# A nanobody against Cas2, change by change

An arginine one residue from the end of the target chain places a positive charge at a site built from helices, strands and loops. The target is the CRISPR-associated endonuclease Cas2 from Achromobacter, possibly one domain of it, and the binder is a nanobody. Nothing here is measured: structures and binding effects alike are computed.

Target sequence: MAHYFIAYDLTNASQERYQELEDLIESLGTSVHLQYSVFYLRSNMELKALRDTIGTKINKNEKLMVIDAKNCIGKGHGNDWDTLLAVWKRP

Starting nanobody: QVQLQESGGGLVQAGGSLRLSCAASGTTSSFYTMGWYRQAPGKQREWVAGIHGNGDIDYADFVKGRFTISRDNAKNTVFLQMNSLKPEDTAVYYCNRRGPGSRFGYDPWGKGTQVTVSS

Computed backbone of the complex, before any changes:
Amino acid sequence: MAHYFIAYDLTNASQERYQELEDLIESLGTSVHLQYSVFYLRSNMELKALRDTIGTKINKNEKLMVIDAKNCIGKGHGNDWDTLLAVWKRP
Amino acid sequence: QVQLQESGGGLVQAGGSLRLSCAASGTTSSFYTMGWYRQAPGKQREWVAGIHGNGDIDYADFVKGRFTISRDNAKNTVFLQMNSLKPEDTAVYYCNRRGPGSRFGYDPWGKGTQVTVSS
């Protein structure tokens, strides 16, 4: 299991497009929606496979970044950070 | 726009049980990451339990073993089974989608349901 952060920029996207992308991310492991376009994701998928799978919902003028993280520190997320830490610390 | 309605609260003696329900309506996804939160008078709202979009579950340390969260995707409903209740569990209980809120401006908090545990 690895710890990922997923950041994306969609261009003029509808609520339905955001929902479709975000539902996909949530299906790929145990996730926490941290910021409007940033997720934490705990998953056994490989980095490239995650980028390729999520990328099917990203148009050519939009952006996607998938980060394999060793550690993280946040500010201002309140209870969502507590949830992230609980998921992160799982064996 | 998602609307959340909590129910199932009430007055119960210590050691008793209650089952809370959270019904979601409007623009819904069967895979929402949902959480239960509680707020006692004069205290900040605190997270109690969560169920993730993939069905994975976590609990706050203070409720582990006594409460069980579950979801019925066909009914867009999340439940909190609360057993072995203590007076310290007295609070208004809320369900909400976990996350930063909505970039599209809807309010994720419902009115909550009161749970009162007497000794």

Numbering runs sequentially along each chain, not by an antibody scheme. Each round alters the incumbent, the best design so far, and is compared with it. Changed residues are always the binder's, and the residues they touch are the target's.

## Round 1

In CDR2, His52 rests against the target's Thr30 and hydrogen-bonds to the Ser31 backbone. What does His52Leu do?

Prediction: The variant is less likely to bind, by the model. It has no reliable pose, but leucine's side chain cannot hydrogen-bond to that strand, which may explain the loss.

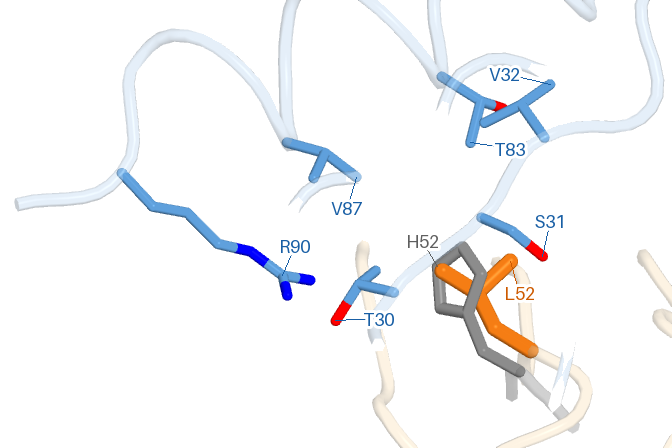
His52Leu near target Thr30 and Ser31, with the old side chain gray, the new one orange and target residues blue. The close-ups each come from a single predicted structure, whose polar contacts are dashed; the discussion ignores those that don't recur across predictions.

## Round 2

Asp56 in CDR2 packs and hydrogen-bonds with Thr30 and forms a salt bridge with Arg90. Arg97 in CDR3 has no lasting contact. How do Asp56Thr and Arg97Asn fare together?

Prediction: They come out far behind, with no dependable pose. Losing the charge facing Arg90 is a plausible cause, though either change could be responsible.

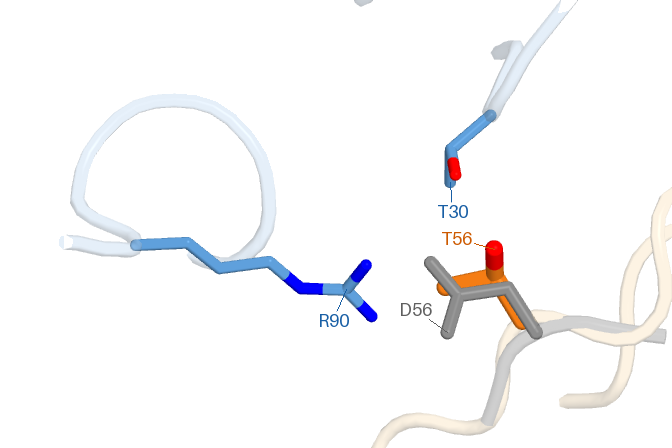
Asp56Thr, overlaid on the earlier pose, with target Thr30 and Arg90.

## Round 3

Asp58 in CDR2 also pairs with Arg90. Arg103 in CDR3 lies against Tyr18 and Tyr36, bonds to the latter's backbone and pairs with Glu22. What follows from Asp58Asn with Arg103Asn?

Prediction: This is a much poorer predicted binder. Its placement is uncertain, but a short, neutral asparagine probably cannot replace Arg103's many contacts.

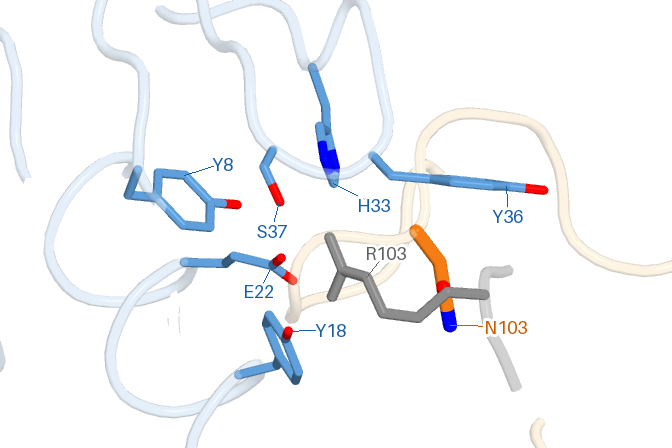
Arg103Asn, overlaid on the earlier pose, with target Tyr18, Glu22 and Tyr36.

## Round 4

Gly53 in CDR2 grazes Glu26, while Pro100 in CDR3 lies along His33, Leu34, Gln35 and Tyr36. What about Gly53His with Pro100Val?

Prediction: The predicted effect is strongly negative. No trustworthy pose emerges; histidine may crowd CDR2, or valine may reshape CDR3.

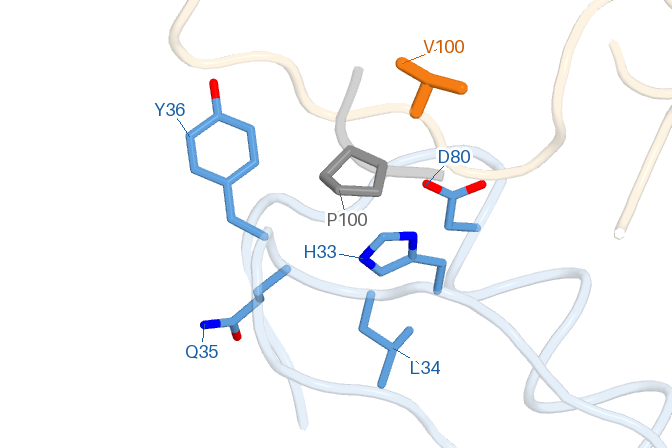
Pro100Val, overlaid on the earlier pose, beside target His33 through Tyr36.

## Round 5

Asp58Glu lengthens an acid facing Arg90, and Pro100Ala removes the ring lying along His33 through Tyr36. Where does this pair land?

Prediction: It scores below the incumbent. Without a settled pose, contacts cannot explain why.

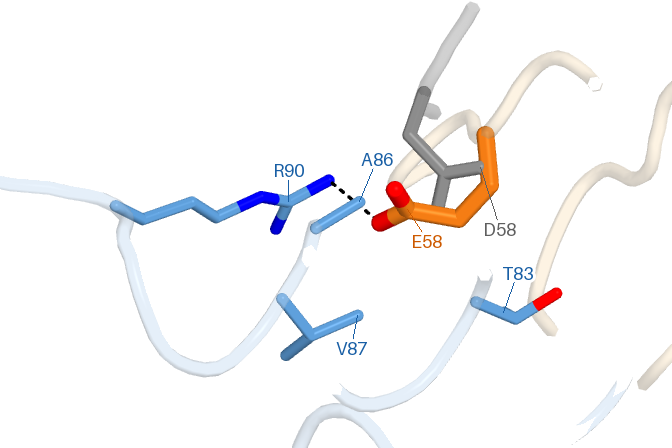
Asp58Glu with target Thr83, Ala86, Val87 and Arg90.

## Round 6

Asp58Thr, alone, puts a small neutral residue in place of that same partner of Arg90. What happens?

Prediction: The design is far more likely to bind, by the model, and becomes the incumbent. Thr58 only brushes Thr83, Ala86, Val87 and Arg90. The binder's framework Trp47 now packs against Asp82, Thr83 and Ala86, although its Arg98 loses a hydrogen bond to Thr83. Threonine may let the framework settle onto this helix, outweighing the lost salt bridge.

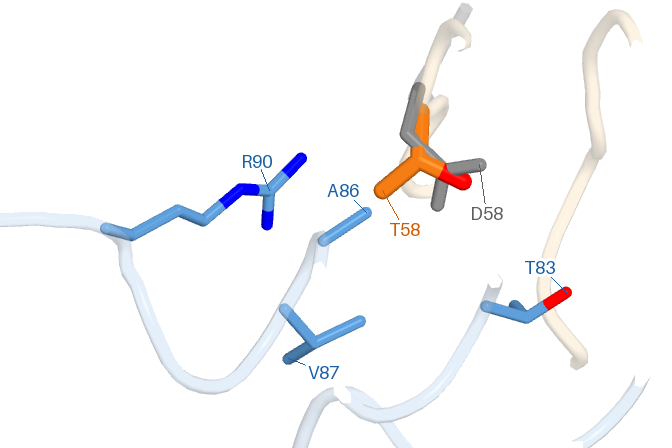
Asp58Thr with target Thr83, Ala86, Val87 and Arg90.

## Round 7

Phe31 in CDR1 skims Asp23 and Glu26, and Pro100 still lines His33 through Tyr36. What do the larger rings of Phe31Trp and Pro100Phe bring?

Prediction: The result is about level, so the incumbent stays. Trp31 makes no lasting contact, and Phe100 packs only against Leu34. Proline's broad contact appears replaceable.

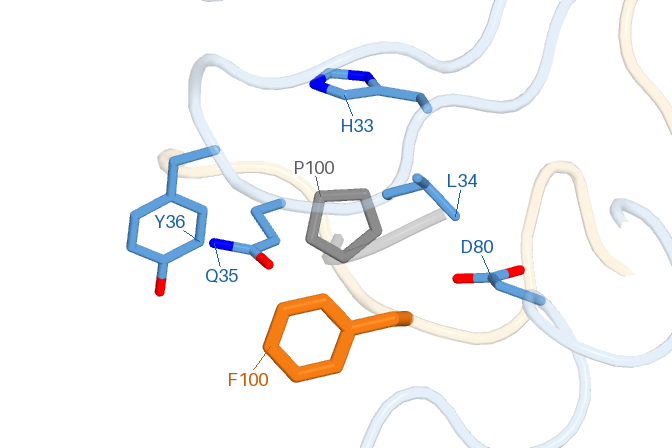
Pro100Phe beside target His33 through Tyr36 and Asp80.

## Round 8

Asn54 in CDR2 sits against Gly29, hydrogen-bonding to its backbone and to Thr30. Phe104 in CDR3 rests on Gln15 and Tyr18. How does Asn54Arg with Phe104Tyr compare?

Prediction: It falls far below the incumbent and lacks a reliable pose. Arginine may be too long for asparagine's close hydrogen bonds, but tyrosine's added hydroxyl could also matter.

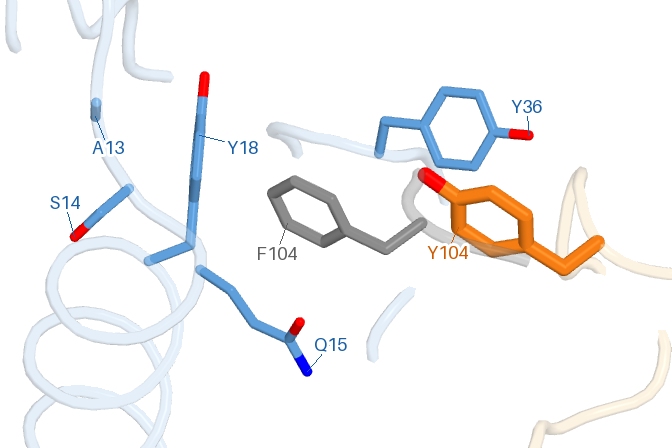
Phe104Tyr, overlaid on the earlier pose, with target Gln15, Tyr18 and Tyr36.

## Round 9

Tyr32 in CDR1 has no steady partner, whereas Pro100 touches His33 through Tyr36. What comes of Tyr32Arg with Pro100Tyr?

Prediction: The pair comes out ahead, and both changes carry forward. Arg32 packs against Asp23 and forms salt bridges with it and Glu26, while Tyr100 rests on Gln35. The binder's Trp47 gains a hydrogen bond to Thr83, and its Gly99 loses one to Asp80. Charge pairing with the acidic helix is the likeliest benefit, though it is not isolated.

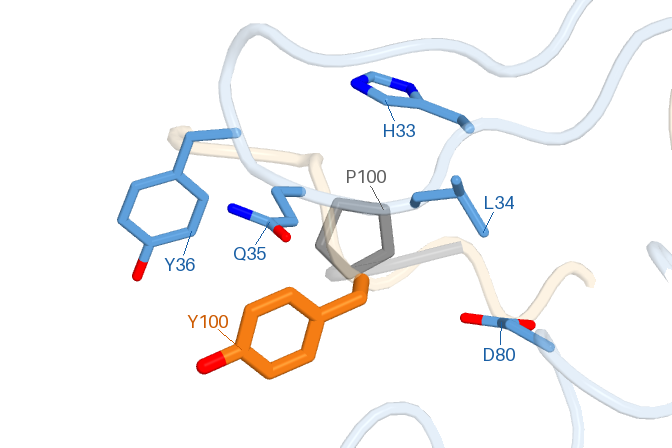
Pro100Tyr beside target His33 through Tyr36 and Asp80.

## Round 10

Arg32 pairs with Asp23 and Glu26, and Thr58 now packs against Ala86. What is the effect of Arg32Gln with Thr58Tyr?

Prediction: The predicted effect is large and negative. Gln32 hardly reaches either acid. Tyr58 hydrogen-bonds to Thr30 and packs against it, Ala86, Val87 and Arg90. Elsewhere, the binder's Arg97 and Arg98 gain salt bridges, but its Asn54 leaves Gly29. The new contacts apparently cannot offset Arg32's lost charge, a displaced CDR2, or both.

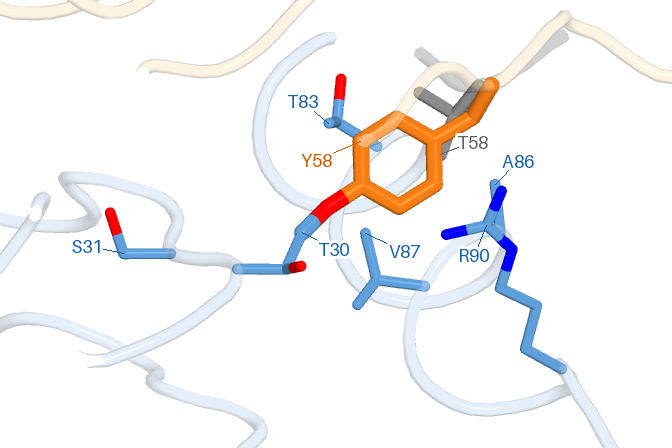
Thr58Tyr with target Thr30, Ala86, Val87 and Arg90.

## Round 11

Asp56 engages both Thr30 and Arg90. How does Asp56Gly, removing just that side chain, fare?

Prediction: The variant is a far poorer predicted binder. Gly56 scarcely touches either partner, and despite some new contacts elsewhere, the binder's Arg32 loses its salt bridge with Glu26. This lone change suggests that the aspartate anchors the interface.

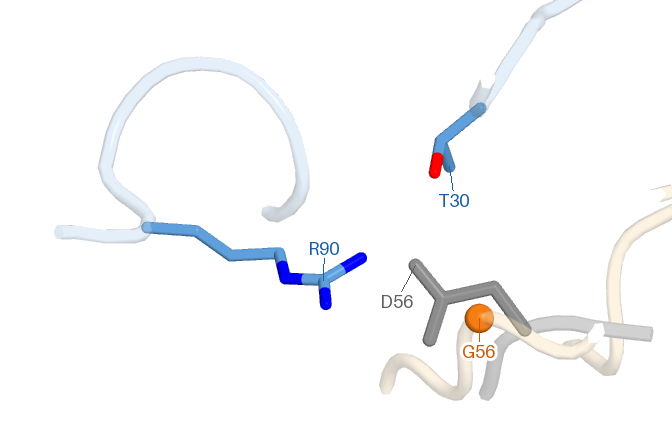
Asp56Gly with target Thr30 and Arg90.

## Round 12

Asp56Asn keeps the shape facing Thr30 and Arg90 but drops the charge. Tyr106Lys replaces a CDR3 residue that grazes Tyr36. What do they do together?

Prediction: They score far below the incumbent, with no credible pose. That fits a need for charge at position 56, although the lysine may contribute.

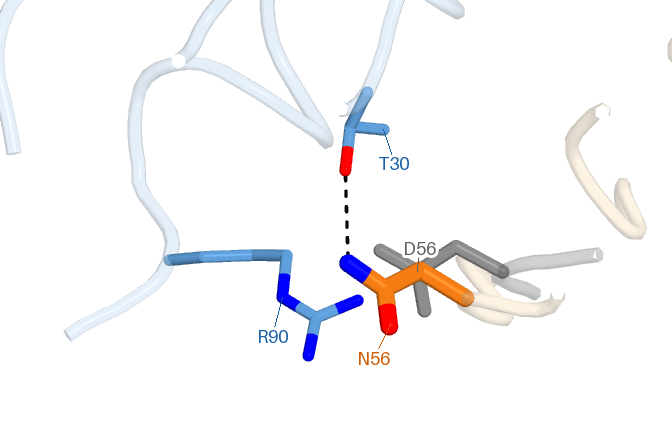
Asp56Asn with target Thr30 and Arg90.

## Round 13

Asp56Glu keeps the charge facing Thr30 and Arg90 but extends its reach. Phe104Leu replaces the ring against Gln15 and Tyr18. How does this combination compare?

Prediction: It comes out behind. Glu56 retains the salt bridge and packing but loses the hydrogen bond to Thr30, and Leu104 touches Gln15 without Tyr18. Aspartate's length and phenylalanine's ring may each matter.

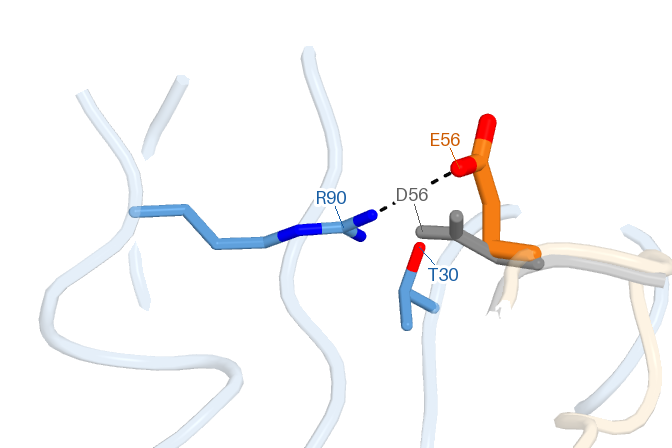
Asp56Glu with target Thr30 and Arg90.

## Round 14

In CDR3, Arg98 now barely reaches Asp80, and Tyr100 rests on Gln35. What do Arg98Leu and Tyr100Ser offer?

Prediction: They give a better predicted binder, which takes over as incumbent. Leu98 packs against Thr83, and Ser100 hydrogen-bonds to Asp80 through side chain and backbone. The binder's Gly101 gains backbone-to-backbone bonds with His33 and Tyr36, while its Trp47 trades the Thr83 bond for a backbone bond to Asn79. The smaller pair may let CDR3 lie closer to the target's strand.

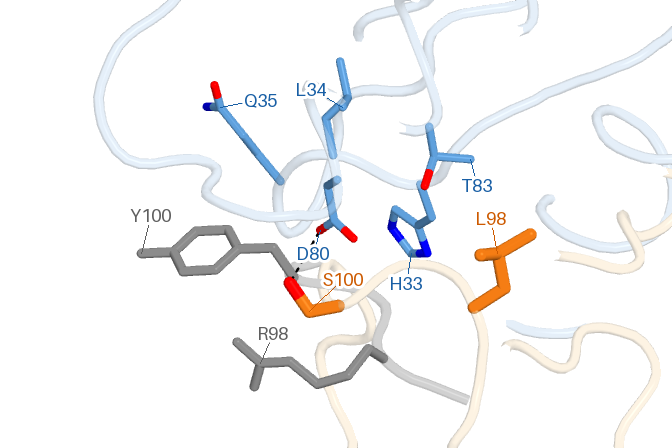
Tyr100Ser and Arg98Leu with target His33, Gln35, Asp80 and Thr83.

## Round 15

Thr33 in CDR1 now only skims Glu26, and Asn54 hydrogen-bonds to Gly29 and Thr30. Where do Thr33Leu and Asn54Arg lead?

Prediction: The variant is much less likely to bind, by the model. Leu33 packs against Glu26 and Arg54 against Ser27 and Gly29, but asparagine's hydrogen bonds vanish, as does the salt bridge from the binder's Asp56 to Arg90. Together with round 8, this suggests that arginine disrupts CDR2, though it is never tried alone.

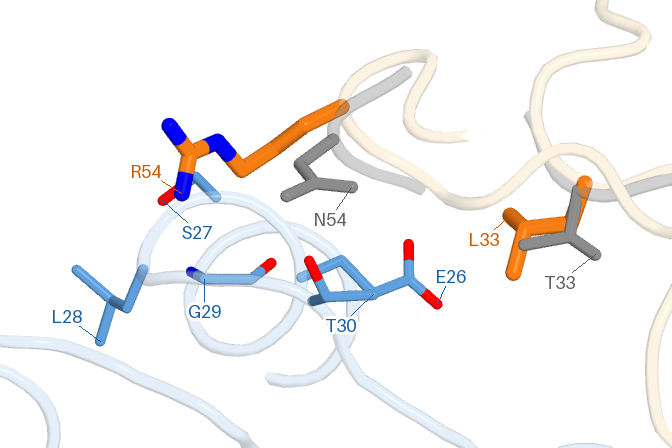
Asn54Arg and Thr33Leu beside target Glu26 through Thr30.

## Round 16

Asp56 holds Thr30 and Arg90, and Phe104 lies against Gln15 and Tyr18. What results from Asp56Pro with Phe104Tyr?

Prediction: The pair finishes far behind. Pro56 keeps only the packing against Thr30, and Tyr104 only that against Gln15. The binder's Asn54 also loses its bond to Thr30, and its Leu98 leaves Thr83. The missing carboxylate again seems a likely cause.

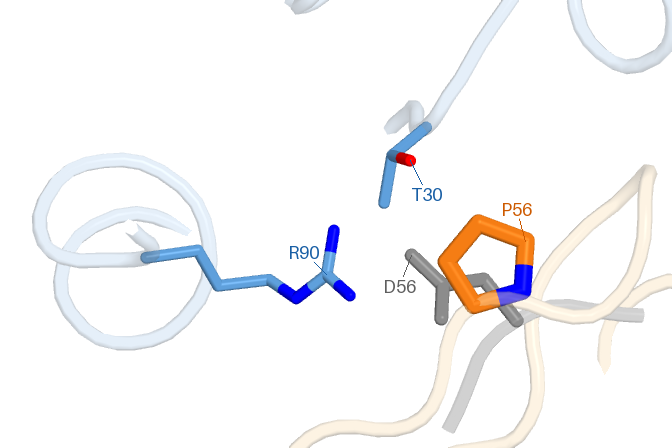
Asp56Pro with target Thr30 and Arg90.

## What does this target want?

The best design is that of round 14, carrying Tyr32Arg, Asp58Thr, Arg98Leu and Pro100Ser. It is a far better predicted binder than the start, and its interface is modelled with confidence.

Final nanobody: QVQLQESGGGLVQAGGSLRLSCAASGTTSSFRTMGWYRQAPGKQREWVAGIHGNGDITYADFVKGRFTISRDNAKNTVFLQMNSLKPEDTAVYYCNRLGSGSRFGYDPWGKGTQVTVSS

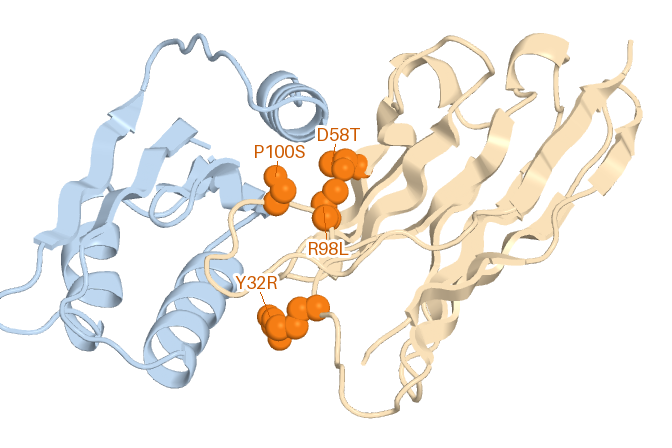
The final complex, with the target pale blue, the binder pale orange and side chains that differ from the start as orange spheres.

The predictions favor short polar side chains in CDR2 around the target's Gly29, Thr30 and Ser31: the binder's His52, Asn54 and Asp56, the last also pairing with Arg90. At position 58 they favor small, neutral threonine, which appears to let framework Trp47 pack on the target's helix from Asn79 to Ala86.

In CDR1, they favor arginine at 32, facing the target's Asp23 and Glu26. In CDR3, they favor leucine at 98 against the target's Thr83, serine at 100 bonding to Asp80, and a Gly101 backbone paired with His33 and Tyr36. The binder's Arg103 and Phe104 cover the target's Tyr18. Most of these preferences rest on paired changes, so individual credit is uncertain.

The predictions argue against replacing Asp56, especially with an uncharged residue, and against leucine at 52. More tentatively, they disfavor arginine at 54, tyrosine at 58 and neutralizing Arg32 or Arg103.